Researcher: The target is a bacterial YCII-related domain-containing protein, with this sequence: MLYVLHAYDFTDEQALDRRLAARPHHFEGARQLKANGHFVMGGALLSPEGTMIGSMMVVDFEHEQALRQWLDAEPYVTGQVWEKIDIKPFRQADI

The starting nanobody, numbered sequentially along its chain, is: QVQLVESGGGLVQAGGSLRLSCAASRRSSLIVNIAWFRQAPGKEREFVAKIDFIGDSTTYGDSVKGRFTISRDKGKNTVYLQMDSLKPEDTAVYYCAARLIGIRIGGDGNNIYWGQGTQVTVSS

Modeller: All structures and binding outcomes here are computed predictions, not measurements.

Researcher: Which way does binding move with I101L in the nanobody's CDR3?

Modeller: Predicted binding deteriorates sharply. Isoleucine rests against target F10 and E83. Leucine keeps both and adds V77, so the contacts don't explain the drop. Perhaps the site needs isoleucine's branching close to the backbone. The starting design remains the parent.

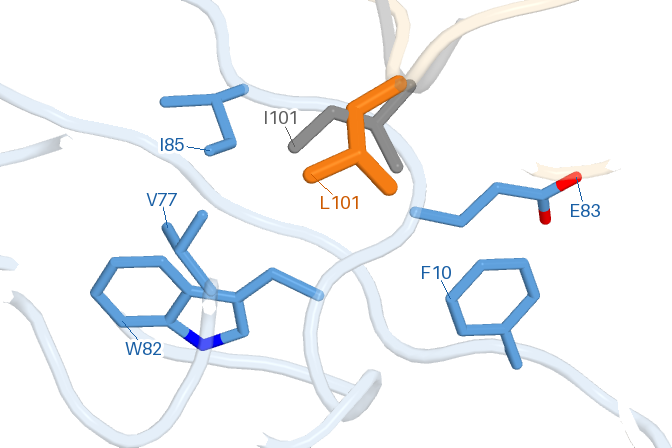
I101L near target F10, V77, W82, E83 and I85, with the old side chain gray, the new one orange and target residues blue. These views use one predicted model apiece and draw its polar contacts as dashes; some don't hold up in repeat predictions, and the text doesn't count them.

Researcher: Does I54L, in CDR2, weaken binding?

Modeller: No, predicted binding looks unaffected. Isoleucine touches target F10, D12, R18 and Q80, and leucine keeps all but D12. This mostly loop-built patch seems to accept either hydrophobic shape. The parent keeps I54.

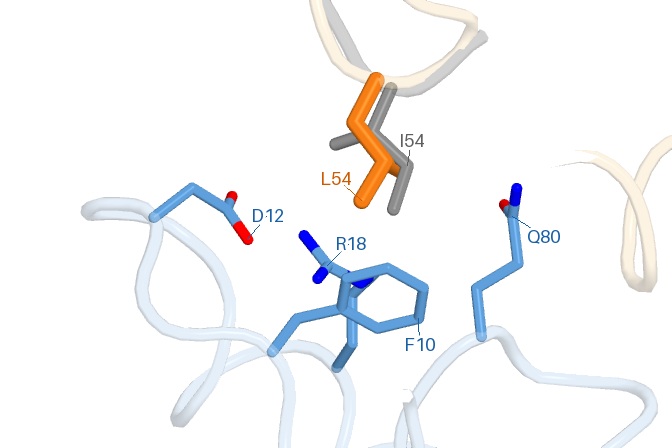
I54L with target F10, D12, R18 and Q80.

Researcher: How does I101A affect the bound state?

Modeller: It is greatly destabilised in the prediction, and the swap is dropped. The mutant has no reliable placement on the target, so its contacts can't be read. Alanine presumably covers too little of target F10, but leucine also fares badly, so shape probably matters alongside size.

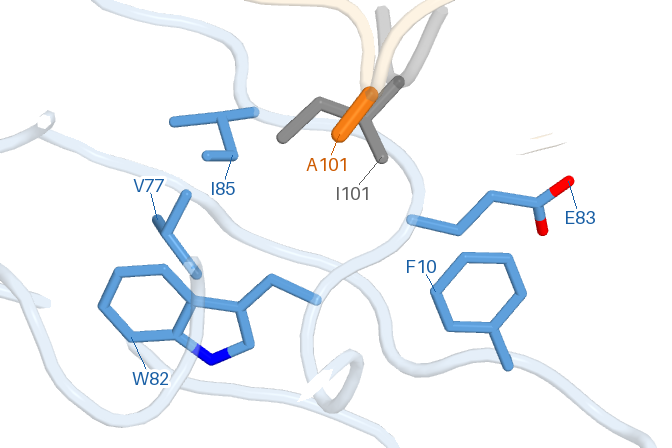
I101A with target F10, V77, W82, E83 and I85.

Researcher: Does R27A/L30F/R104Y/I105W strengthen or weaken the complex?

Modeller: It weakens the modelled complex greatly and is set aside. In CDR1, A27 loses arginine's hydrogen bond to the backbone of target D72, while F30 sits more firmly against V77. In CDR3, Y104 keeps the backbone bonds to target I85 and I87 and adds contact with K84. W105 meets the same target residues as isoleucine: E64, L67, R68 and I87. Binder I103 shifts from target I85 to L71, hinting that the bulky rings displace the loop, but no single swap can be blamed.

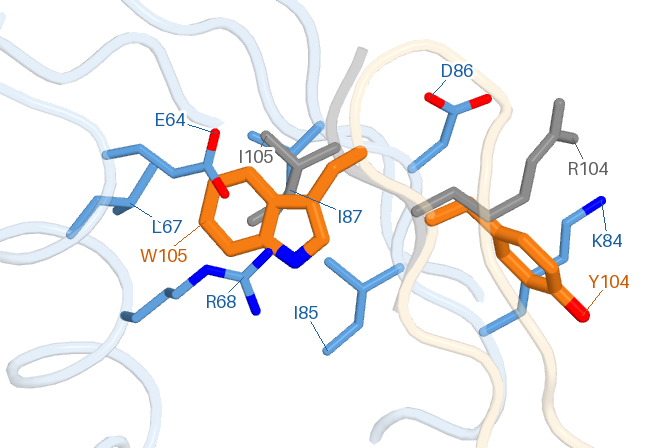
I105W and R104Y with target E64, L67, R68, K84, I85, D86 and I87.

Researcher: Does D52S, in CDR2, make a better or a worse binder?

Modeller: A better one, by prediction, and it becomes the parent. Neither residue makes a lasting contact with the target, so the interface offers no direct explanation. Removing a negative charge might help CDR2 settle.

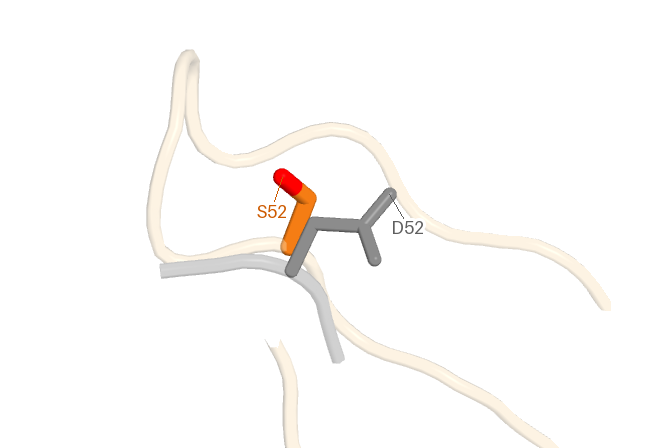
D52S, with no target residue close enough to be drawn.

Researcher: In which direction, if any, does G102L in CDR3 shift binding?

Modeller: Predicted binding improves, and L102 joins S52 in the parent. Glycine's backbone already hydrogen-bonds to target E83 and I85, as neighbouring strands do in a sheet. Leucine preserves that pairing and lies against target K84. It probably benefits from lysine's long hydrocarbon stem, and may also stiffen the loop.

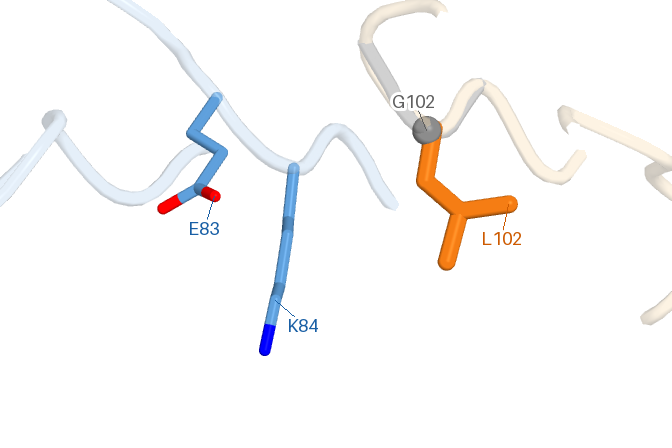
G102L with target E83 and K84.

Researcher: Does R104I cost any binding?

Modeller: No, computed binding is about the same. Both residues bond to target I85 and I87 through the backbone, which suggests that arginine's charge is dispensable here. The parent keeps R104.

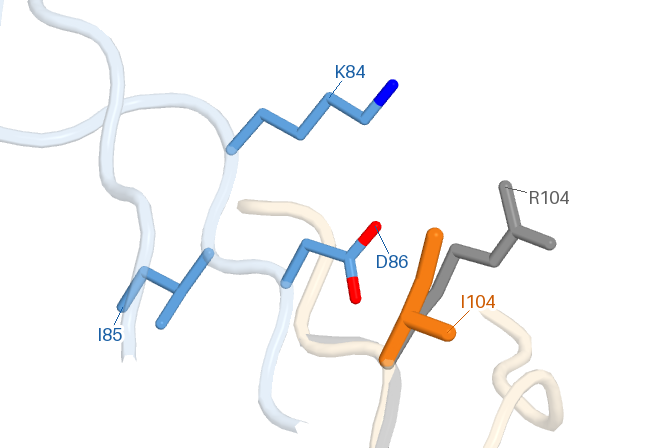
R104I with target K84, I85 and D86.

Researcher: What does R99K, in CDR3, do to the bound state?

Modeller: Its predicted stability is essentially unaltered, so the parent stands. Arginine forms a salt bridge with target E83 that lysine doesn't maintain, and binder S29 also loses contact with target T78. Neither interaction appears essential.

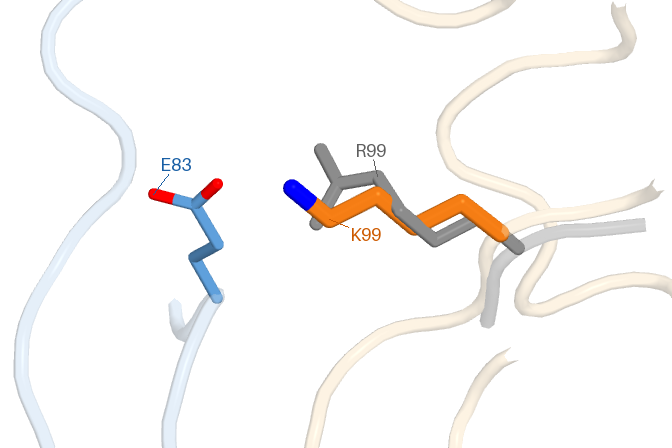
R99K with target E83.

Researcher: Is the complex stronger or weaker with S28L/L30F/V32I/G106N?

Modeller: Neither, in the model, and the parent is unchanged. In CDR1, L28 only grazes target Q80, as serine does, and I32 keeps valine's contact with F10. F30 rests against target D72 and V77, where leucine merely brushes V77. In CDR3, N106 retains the backbone bond to target I87 and reaches P89. The extra contacts bring no net gain.

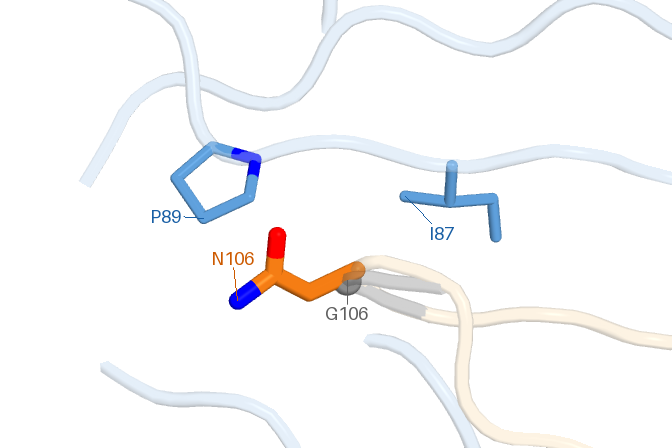
G106N with target I87 and P89.

Researcher: Is the I103Y mutant a better or a worse binder?

Modeller: It is predicted to be worse, so I103 stays. Isoleucine sits against target I85, and tyrosine keeps that contact while extending to L71 on a helix. A large ring with a polar tip may fit poorly between these hydrophobic residues, although the contacts alone show no penalty.

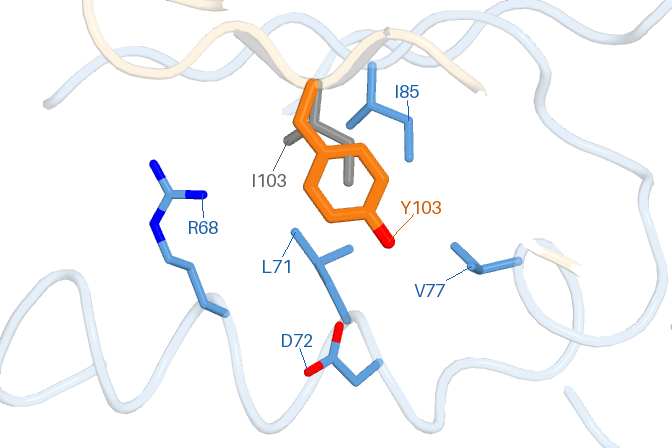
I103Y with target R68, L71, D72, V77 and I85.

Researcher: Does binding go up or down with I112V, in CDR3?

Modeller: No change is predicted. Neither side chain engages the target consistently, so trimming a carbon probably leaves the interface undisturbed. The swap isn't kept.

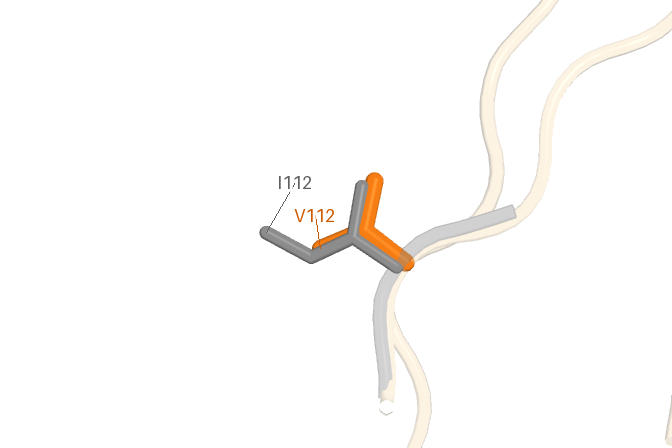
I112V, with no target residue near enough to show.

Researcher: Does L30G/S52D/L102E/I112D weaken binding?

Modeller: Yes, the model says it does, and the parent stands. G30 gives up a light touch on target V77. E102 keeps the backbone pairing and the contact with target K84, while D52 and D112 stay off the target. Undoing the favourable D52S is a plausible cost, but the added negative charges and the glycine can't be judged separately.

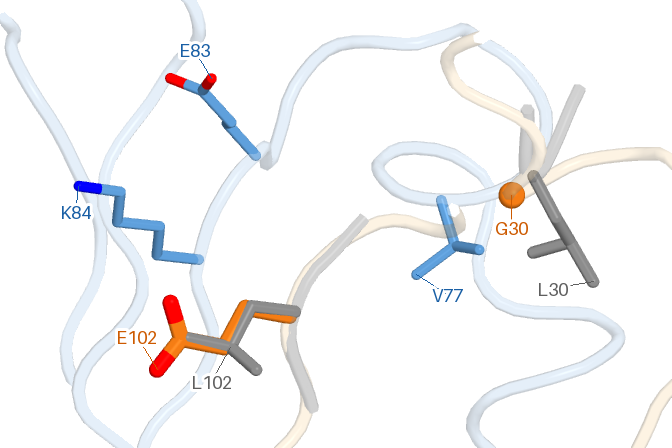
L102E and L30G with target V77, E83 and K84.

Researcher: How does the bound state respond to S28A/L30G/G55S/L102G?

Modeller: It is predicted to be destabilised, so none of these is kept. G102 still pairs with the target strand but loses K84. A28 and G30 lose their faint contacts with target Q80 and V77, and S55, like glycine, makes no regular contact. Binder S29 leaves target T78, while binder F53 gains a backbone hydrogen bond to Q80. The decline fits the earlier benefit of L102, though the other swaps may contribute.

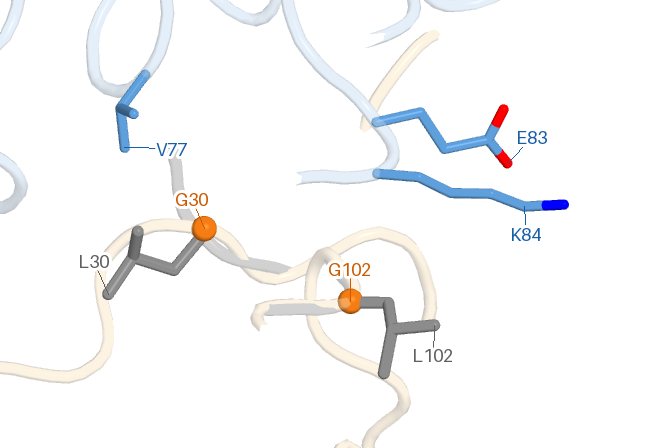
L102G and L30G with target V77, E83 and K84.

Researcher: Does V32I/R99K/R104I/G106N tighten or loosen the complex?

Modeller: It does neither in the prediction, leaving the parent in place. I32 still meets target F10, K99 lacks the salt bridge to E83, and N106 adds P89. The backbone bonds from binder positions 104 and 106 survive, which may be why so much side-chain change is tolerated.

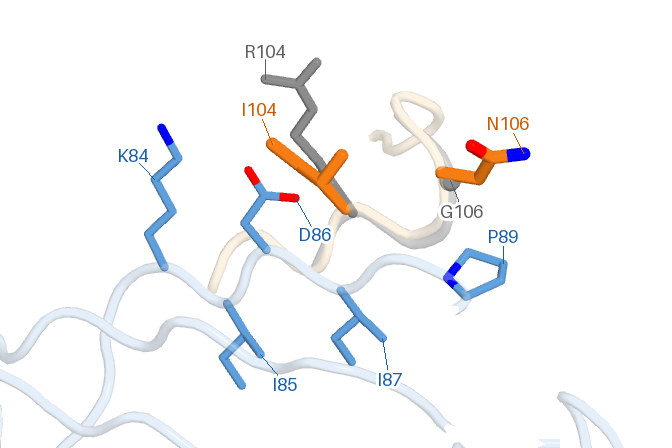
R104I and G106N with target K84, I85, D86, I87 and P89.

Researcher: Is the binder better or worse for N33D, in CDR1?

Modeller: Its predicted binding stays comparable, and N33 remains. The two residues are similar in shape and neither holds on to the target, so the new charge seems to matter little here.

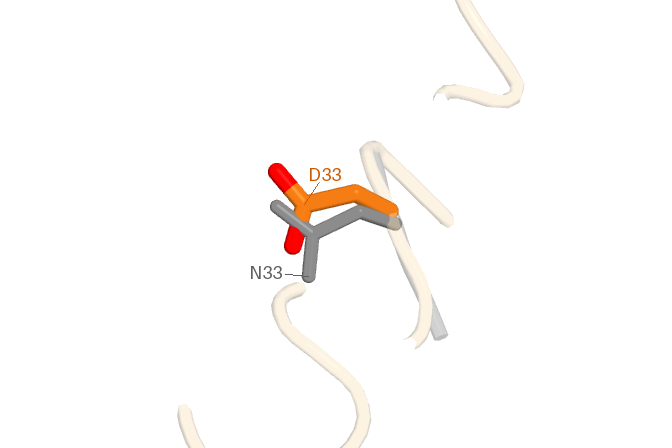
N33D, with no target residue within drawing range.

Researcher: Which way does F53I, in CDR2, take binding?

Modeller: Downward, according to the prediction, so F53 stays. Both residues only skim target Q80, which leaves the loss unexplained. The ring may support the shape of CDR2 and help position neighbouring I54.

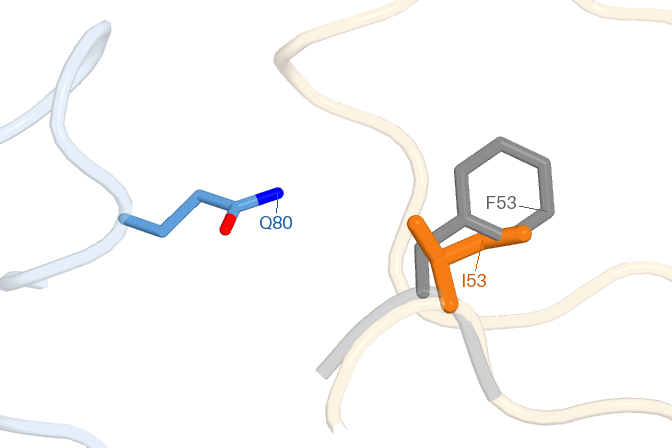
F53I with target Q80.

Researcher: Does binding suffer with R27N/S29G/I31V/R104F?

Modeller: Yes, predicted binding is far weaker, and the mutant is discarded. N27 loses the hydrogen bond to target D72. G29 trades serine's contact with target T78 for glancing ones with V77, T78 and Q80. V31 grazes target Q80 as isoleucine does, and binder L30 settles against V77. F104 keeps its backbone bonds and adds target K84 and D86. Like R27A/L30F/R104Y/I105W, this mutant removes R27 and puts a ring at 104, so both changes are suspects, but neither is isolated.

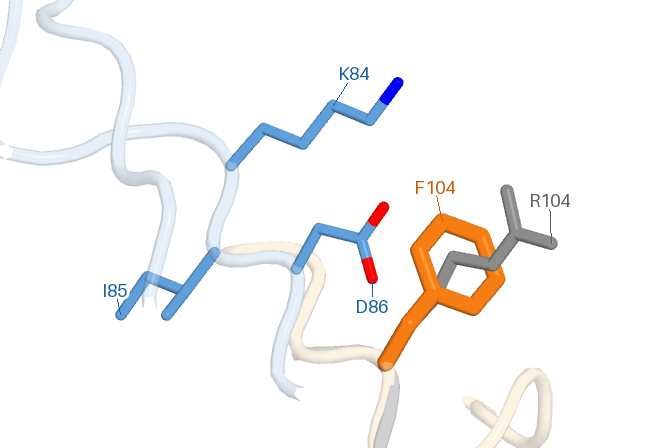
R104F with target K84, I85 and D86.

Researcher: What is the impact of L30F/R99K/G106N/D108E on the bound state?

Modeller: The modelled bound state is stabilised, and this mutant becomes the parent. F30 lays its ring against target D72 and V77, and N106 adds P89 while keeping the backbone bond to I87. K99 gives up the salt bridge to target E83. Position 108, in CDR3, stays off the target with either acid. Broader packing at both ends of the site could help, yet L30F, R99K and G106N have all appeared in neutral mutants. D108E is never tried alone, so the credit belongs to the combination.

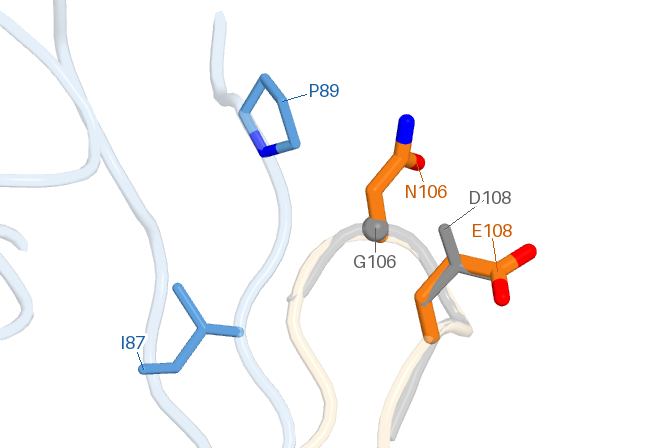
G106N and D108E with target I87 and P89.

Researcher: On this parent, does R104I strengthen or weaken the complex?

Modeller: Neither, by prediction, so R104 stays. The backbone bonds to target I85 and I87 persist. Binder R27 loses its bond to target D72, and binder I103 its contact with I85, at no evident cost. That cautions against blaming the earlier large drops on those lost contacts alone.

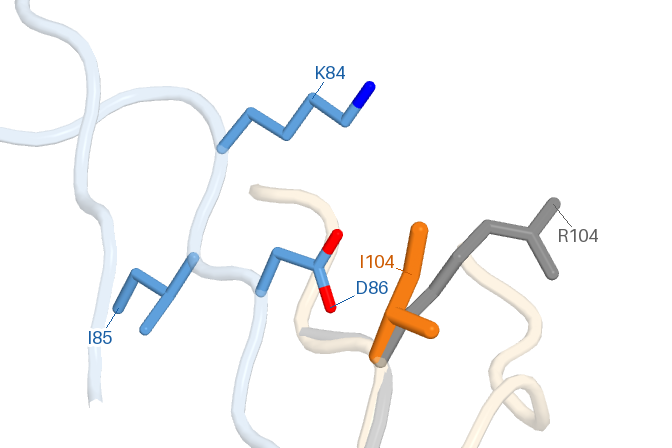
R104I on the updated parent, with target K84, I85 and D86.

Researcher: Which design is best overall?

Modeller: The one carrying L30F/D52S/R99K/G102L/G106N/D108E. It has a confidently modelled interface and is predicted to bind far better than the start.

Its sequence is: QVQLVESGGGLVQAGGSLRLSCAASRRSSFIVNIAWFRQAPGKEREFVAKISFIGDSTTYGDSVKGRFTISRDKGKNTVYLQMDSLKPEDTAVYYCAAKLILIRINGEGNNIYWGQGTQVTVSS

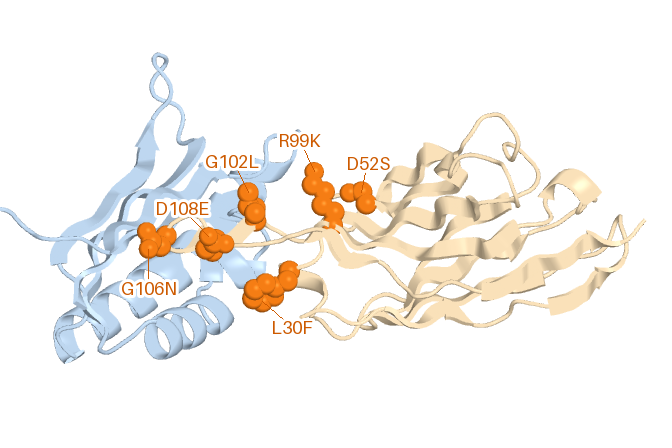
The final complex, with the target pale blue, the binder pale orange and side chains that differ from the start as orange spheres.

Researcher: What does this target want from a binder?

Modeller: The predictions favour a CDR3 that pairs with the target strand at E83, I85 and I87, through the backbone of binder positions 102, 104 and 106. Along that stretch they favour isoleucine at 101 against target F10, leucine at 102 over K84, and isoleucine at 103 against I85. Binder I105 bridges target I87 and the helix bearing E64 and R68, and position 104 accepts arginine or isoleucine.

Around this core, binder V32 and I54 also cover target F10, and tolerate similar hydrophobic residues. CDR2 does better with serine at 52 and phenylalanine at 53, whose backbone bonds to target Q80 in the best design. That design also keeps R27 and S29 against target D72 and T78, and has F30 and N106 reaching V77 and P89, though their individual worth is uncertain.

The predictions argue against leucine or alanine at 101, tyrosine at 103, isoleucine at 53, and returning to aspartate at 52 or glycine at 102. Aromatic residues at 104 or 105, replacing R27, and glycine at 29 or 30 deserve caution, though they appear only in combinations. Extra contacts alone are a poor guide to what the predictions favour.